Designing an antibody against a Bacillaceae glyoxalase-family protein

The target is a glyoxalase/fosfomycin resistance/dioxygenase domain-containing protein from Bacillaceae: MRFHHLGLEVFSIDDSLSFYCGYLQFELEQVLLLGGEKIYFLTNGGLRLELVESKEAPNMHICFEVKEFPANLPADKEYHSYENGWESCFFNNGEGQLIELLKRN

The starting antibody Fv, numbered sequentially along its heavy (H:) and light (L:) chains, is: VH: EVQLVESGGGLVQPGGSLRLSCAASGFTVSNYNMNWVRQAPGKGLEWVSYIRARGGKAYYADSVKGRFTISRDNAKNSLYLQMNSLRAEDTAVYYCARGSDFYDDGIPGVALEYWGQGTLVTVSS VL: DIVMTQSPLSLPVTPGEPASISCRSSQSLLTLVGITFFDWYLQKPGQSPQLLIYLVSKRASGVPDRFSGSGSGTDFTLKISRVEAEDVGVYYCMQDKSDITFGQGTRLEIK

This is the structural model for those sequences.
């Protein structure tokens, strides 16, 4: 299990790209659609951000890459499978923090 | 193969309610943003609502906010549109639609690639 | 909302002749990532809309290469090099930079 990204919901993708890429020197790593959702990955050094545009109060999550999903995940877990072969599981850690586990190829 | 089949359309009086269903097959509905798009008779396409795969958040066009509710039932692999306080201007064919995430060579996909056949809603006094 | 305006709204064409449809957005569809979320759809008589062109210029699966899309910023064009009888229908542009909006449609007819 290793850190993959910090997920940020943002009101304006253009404003956020200007801020992170223009002021903080992040580089665009990739743009994907996952489940029809536009996903923007930015990197700066060892930090990866996942930006998603949302018109509601922004939320955050922390994503860890795993080889396999653990068996004893919380009851509120939510699984997704995507066309690029990625699988993810979202859950709350009991402290109000949203966690994603990401399984790739 | 991806298939989307709408149902539940019909004739309803102004102020009435109607619930549309979209049965999905060939994919898991909770893995995709799912959309409703409508088309008034002889008119163009109008986006109505979508529900996000991640967390199931719902978004609406201003013309339907507060009156329509999008939802999904993952056990039945189905999408729904609950329409309340219906008006004559809501008369339309209603389509459910799904995007595609990935094409060959890793190019990003499309928001509305797969469409159902539509179901007609007529709001008439 | 971003308003999409198509021209012409009615387009009678003789089979074998070219056709061109314009779409203009009320705001630039340029993004800082170099991707323009702009699509064309065709709705044939009695059918559901079908994807024709995505990301400005990419043909959807099964779409003949007589269809081509181009444009940037606020101005986009769909061209059909030789119209065939099966091309009749209503063509819609669509943007997905923000909340999805469609153009009002262009009815292509055989004269």
């Amino acid at each position: 299990m290793r850190f993959h990204h910090l997920g940020l919901e943002v009101f304006s993708i253009d404003d956020s790209l200007s801020f992170y890429c223009g002021y903080l020197q992040f580089e665009l790593e990739q743009v994907l659609l996952l489940g029809g959702e536009k996903i923007y990955f930015l990197t700066n050094g060892g930090l990866r951000l996942e930006l998603v545009e949302s018109k509601e109060a922004p939320n955050m999550h922390i994503c860890f890459e795993v080889k396999e999903f653990p068996a004893n995940l919380p009851a509120d877990k939510e699984y997704h499978s995507y066309e690029n072969g990625w699988e993810s599981c979202f859950f709350n850690n009991g402290e109000g923090q949203l966690i994603e586990l990401l399984k790739r190829n | 193969e991806v298939q989307l089949v709408e149902s539940g359309g019909g004739l309803v009086q102004p102020g009435g309610s109607l619930r549309l269903s979209c049965a999905a097959s060939g994919f898991t509905v909770s893995n995709y943003n799912m959309n409703w798009v409508r088309q008034a008779p002889g008119k163009g396409l109008e986006w109505v609502s979508y529900i996000r795969a991640r967390g199931g958040k719902a978004y609406y066009a201003d013309s339907v906010k507060g009156r329509f509710t999008i939802s999904r039932d993952n056990a039945k692999n189905s999408l729904y549109l609950q329409m309340n306080s219906l008006r004559a201007e809501d008369t339309a064919v209603y389509y459910c639609a799904r995007g595609s995430d990935f094409y060959d060579d890793g190019i990003p996909g499309v928001a509305l690639e797969y469409w159902g056949q539509g179901t007609l809603v007529t709001v008439s006094s | 909302d971003i308003v999409m305006t198509q021209s012409p709204l009615s387009l009678p064409v003789t089979p074998g002749e070219p056709a061109s449809i314009s779409c203009r957005s009320s705001q630039s569809l340029l993004t800082l990532v170099g991707i323009t979320f702009f699509d064309w759809y065709l709705q044939k008589p009695g059918q559901s809309p079908q994807l024709l062109i995505y990301l400005v210029s990419k043909r959807a699966s099964g779409v003949p290469d007589r269809f081509s899309g181009s444009g940037s910023g606020t101005d986009f064009t769909l061209k059909i090099s030789r119209v065939e009888a099966e091309d009749v229908g209503v063509y819609y542009c669509m943007q997905d930079k923000s909340d999805i909006t469609f153009g009002q449609g262009t009815r292509l007819e055989i004269k």

All structures and binding outcomes here are computed, not measured.

Problem: H:R54, in CDR-H2, forms a salt bridge with target E50 and rests against target F90. What would you expect H:R54→K to do to binding?

Solution: It is predicted to weaken it greatly. Lysine keeps F90 but loses E50, and the bridge from H:R72 to target E78 also disappears. Charge alone seems insufficient without arginine's reach and broad tip.

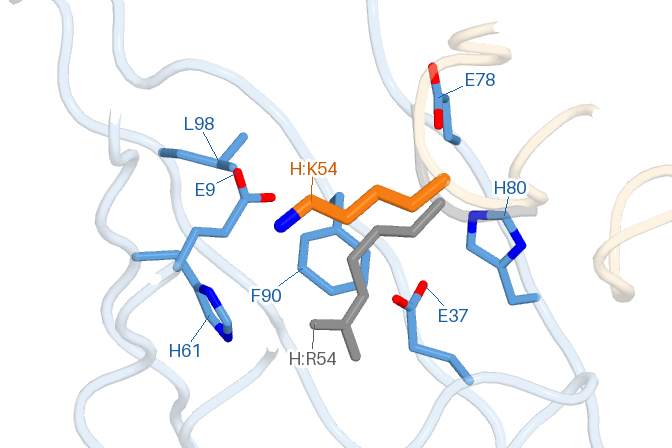
H:R54→K near target E78 and F90, with the old side chain gray, the new one orange and target residues blue. These views use one predicted model apiece and draw its polar contacts as dashes; the text counts only contacts that most of the models share.

Problem: H:D101, in CDR-H3, lies against target L33, L34, G35 and like-charged E83, hydrogen-bonding to the G35 and G36 backbone. Does H:D101→N hold the target more firmly than the parent sequence, the best so far?

Solution: No, less firmly, the prediction says. Asparagine loses the G36 bond and the packing on L33 and G35. Fitting this loop may matter more than relieving repulsion.

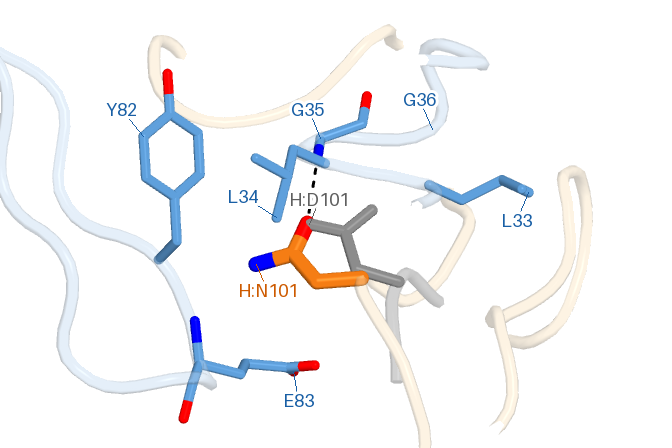
H:D101→N beside target L33–G36 and E83.

Problem: H:N33 bonds to target G35 and H:G55 to target E78, both through their backbones, while H:G56 has no steady partner. Explain what H:N33→Q, H:G55→T, H:G56→N and H:D101→S together do to binding.

Solution: They severely impair predicted binding. Glutamine keeps its bond, but threonine and H:R72 both lose E78, and serine loses target G36. No single mutation can be blamed.

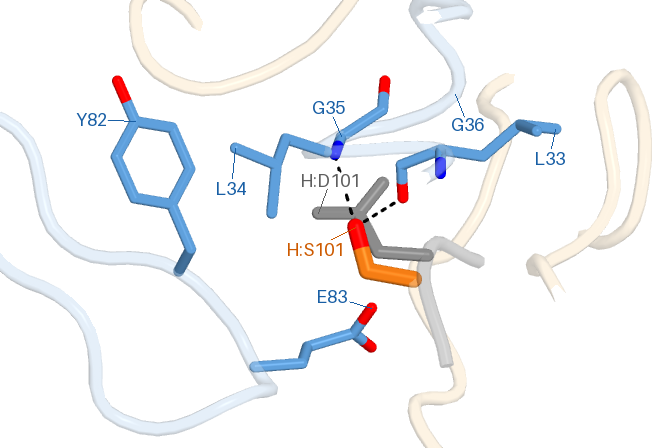
H:D101→S beside target L33–G36 and E83.

Problem: H:K57 forms a salt bridge with target E9. Does H:K57→S, combined with H:D101→S at the target's glycine loop, tighten or loosen the modelled complex?

Solution: It loosens it. The E9 bridge and the bonds from position 101 to G35 and G36 vanish, and either loss could be responsible. The starting sequence remains the parent.

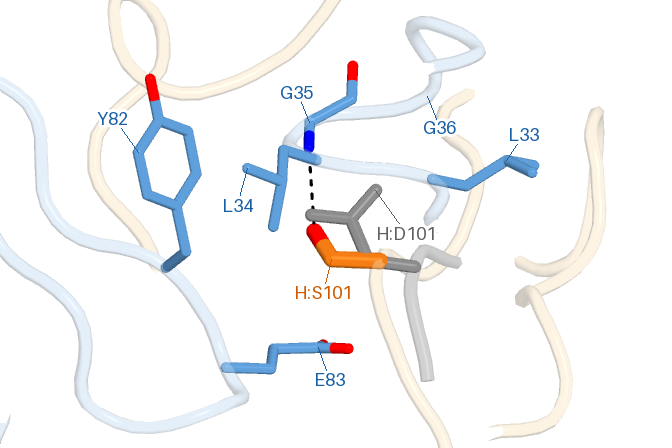
H:D101→S near target L33, L34 and E83.

Problem: H:I107 has no steady contact, and L:F37, in CDR-L1, leans on target K38. How would you expect H:I107→Q with L:F37→Y to affect binding?

Solution: They are predicted to strengthen it, and both enter the parent sequence. Tyrosine keeps K38 and adds a hydrogen bond to target Y40. Its hydroxyl is a plausible cause, although the glutamine, which finds no partner, could help indirectly.

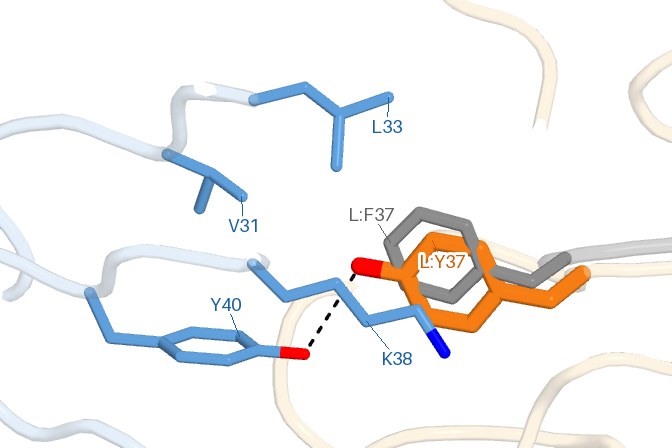
L:F37→Y beside target K38 and Y40.

Problem: H:R98 pairs with target E83, which H:D101 also touches. Is the target held more firmly after H:R98→I and H:D101→Y?

Solution: No, far less firmly in the model. Tyrosine preserves the bonds to target G35 and G36, but the salt bridge goes and H:Y32 loses its packing. Lost charge pairing or added bulk could explain it.

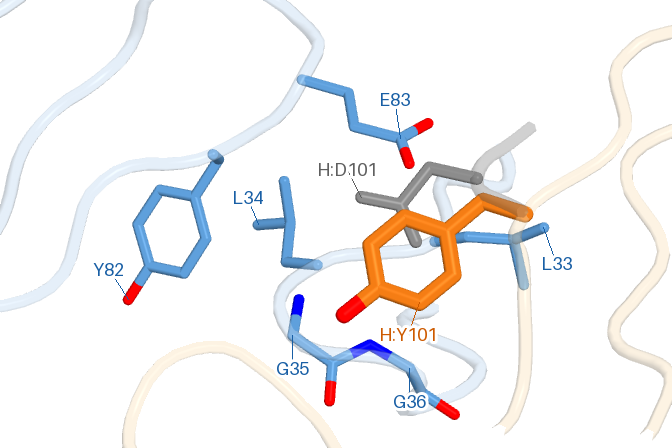
H:D101→Y beside target L33, G35, G36 and E83.

Problem: H:Y32, in CDR-H1, touches target G35 and E83 and hydrogen-bonds to the latter. Explain the effect of H:Y32→A.

Solution: Predicted binding is essentially unchanged, so the parent keeps tyrosine. Alanine only grazes G35, but H:N33 gains a bond to the target G36 backbone, perhaps compensating.

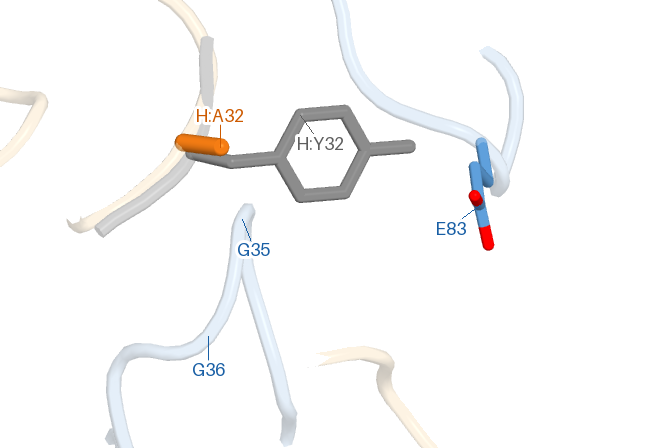
H:Y32→A near target G35, G36 and E83.

Problem: H:N31 sits against target H80 and S81, bonding to the S81 backbone, and H:R54 engages target E50 and F90. Do H:N31→E and H:R54→S tighten or loosen the modelled complex?

Solution: They loosen it greatly, and the design is dropped. No reliable binding arrangement emerges, so new contacts are unknown. Trading a positive charge for a negative one probably suits this acidic surface poorly.

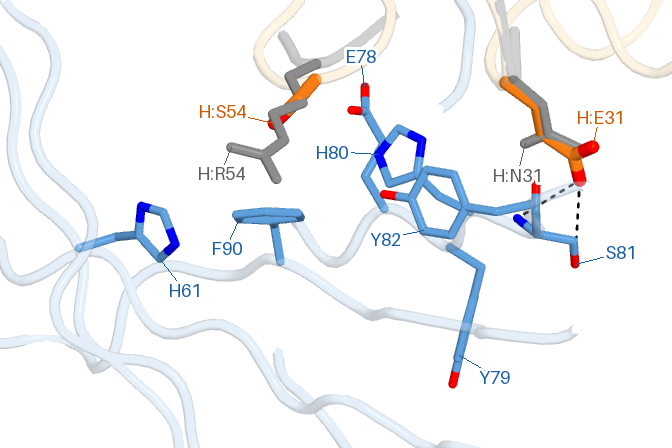
H:N31→E and H:R54→S near target H80, S81 and F90.

Problem: H:R52 forms salt bridges with target E9 and E37. What might H:R52→H do to binding strength?

Solution: It is predicted to weaken it. Histidine hydrogen-bonds to E37 but bridges neither glutamate, probably because it is shorter and mostly uncharged.

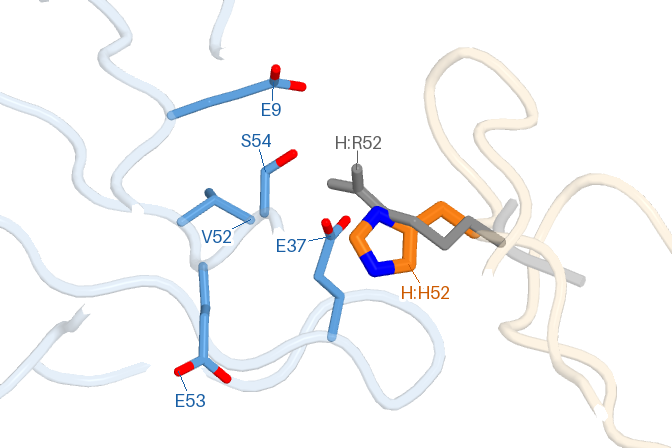
H:R52→H near target E9 and E37.

Problem: L:L32 rests on the target helix at D14, L17 and S18. Does L:L32→Y give a firmer hold than the parent sequence?

Solution: Yes, the predicted hold is firmer, and tyrosine is carried forward. It keeps those contacts, reaches C21 and bonds to D14 through its own backbone. The larger ring likely covers the helix better.

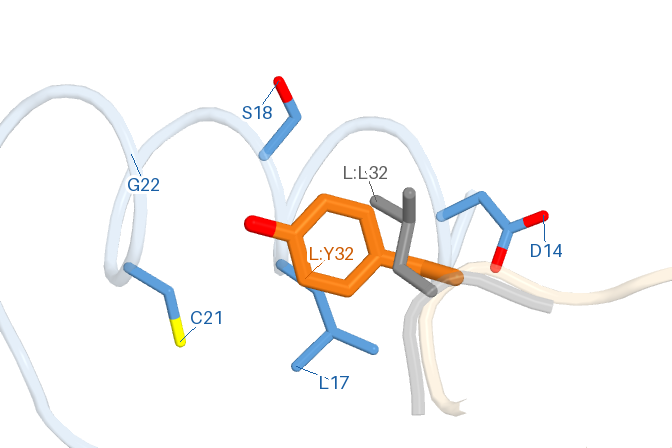
L:L32→Y against target D14, L17, S18 and C21.

Problem: H:Y32 touches target G35 and E83, H:G55 bonds to target E78, H:G99 has no steady partner, and H:P108 lies on target V31 and L33. Explain the joint effect of H:Y32→W, H:G55→Q, H:G99→Y and H:P108→V.

Solution: They enhance predicted binding, and all join the parent sequence. Tryptophan covers target G35, G36 and E83, tyrosine also meets G36, and valine keeps proline's contacts. Glutamine adds a side-chain bond to E78 and touches target L98. Glycines leave their backbone accessible to flat rings, which may help, but the credit cannot be divided.

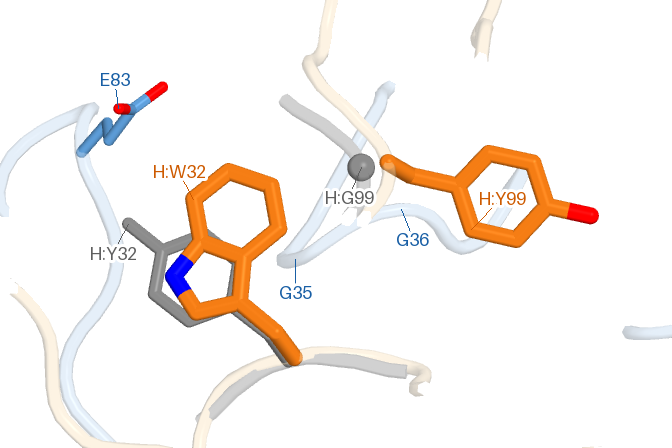
H:Y32→W and H:G99→Y beside target G35, G36 and E83.

Problem: H:D105, in CDR-H3, makes no steady target contact. Does H:D105→S tighten or loosen the modelled complex?

Solution: It loosens it, so aspartate stays. Serine has no partner either, yet H:W32 loses target G36 and E83. Direct contacts do not explain this; the loop's shape may depend on the aspartate.

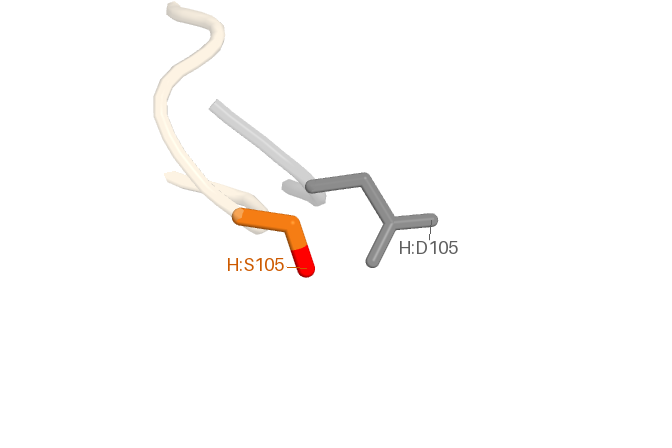
H:D105→S, with no target residue close enough to draw.

Problem: H:W32 covers the target's glycine loop, H:Q55 meets target E78 and L98, H:V108 target V31 and L33, and L:Y32 the target helix. What do you expect from H:W32→Y, H:Q55→G, H:V108→P and L:Y32→L together?

Solution: Predicted binding weakens. These positions lose their contacts with target G36, E83, L98 and C21. Retaining H:Y99 does not make up for the reversals, and the parent stands.

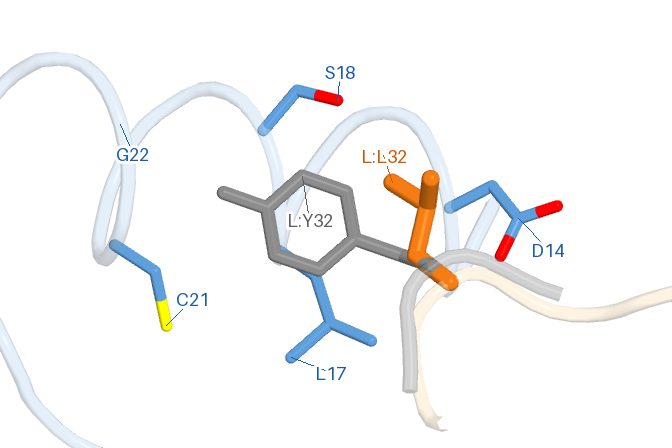
L:Y32→L against target D14, L17, S18 and C21.

Problem: H:K57 pairs with target E9 and bonds to the target A57 backbone. Is the hold firmer with H:K57→R?

Solution: No, it is predicted to be about as firm, and lysine stays. Arginine makes the same bridge and bond, suggesting that either long, positive side chain serves.

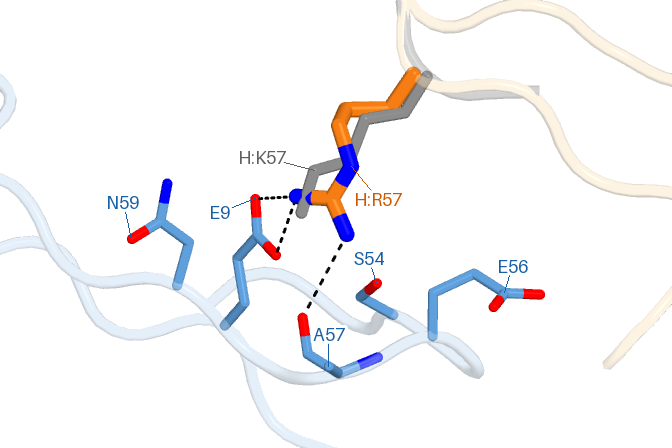
H:K57→R beside target E9 and A57.

The best design carries H:Y32→W, H:G55→Q, H:G99→Y, H:I107→Q, H:P108→V, L:L32→Y and L:F37→Y, and is predicted to bind far better than the start: VH: EVQLVESGGGLVQPGGSLRLSCAASGFTVSNWNMNWVRQAPGKGLEWVSYIRARQGKAYYADSVKGRFTISRDNAKNSLYLQMNSLRAEDTAVYYCARYSDFYDDGQVGVALEYWGQGTLVTVSS VL: DIVMTQSPLSLPVTPGEPASISCRSSQSLLTYVGITYFDWYLQKPGQSPQLLIYLVSKRASGVPDRFSGSGSGTDFTLKISRVEAEDVGVYYCMQDKSDITFGQGTRLEIK

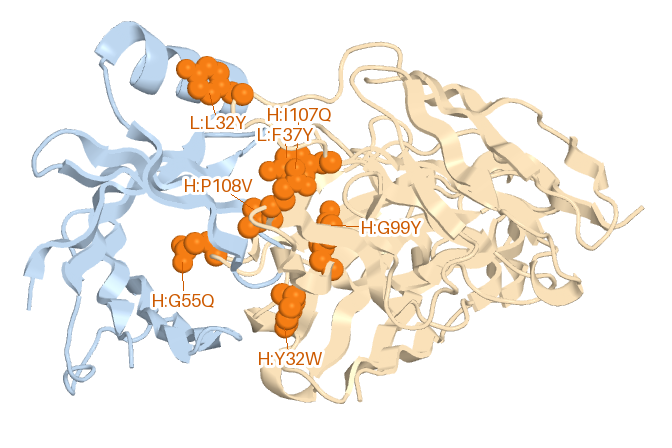
The final complex, with the target pale blue, the binder pale orange and the mutated side chains as orange spheres.

The predictions favor long, positive side chains in CDR-H2 facing the target's glutamates: H:R52 at E37, H:R54 at E50 and F90, and lysine or arginine at H:57 for E9. They favor H:D101 against the target's G35–G36 backbone, despite nearby E83, and L:Y32 along the helix from D14 to C21.

Supported only in combination are L:Y37 bonding to target Y40, aromatic H:W32 and H:Y99 over the glycines, polar H:Q55 at target E78, nonpolar H:V108 on target V31 and L33, and H:Q107, which has no steady contact.

The predictions argue against replacing the CDR-H2 arginines with shorter side chains, swapping out H:D101, or assuming that a residue without target contacts, such as H:D105, is free to change.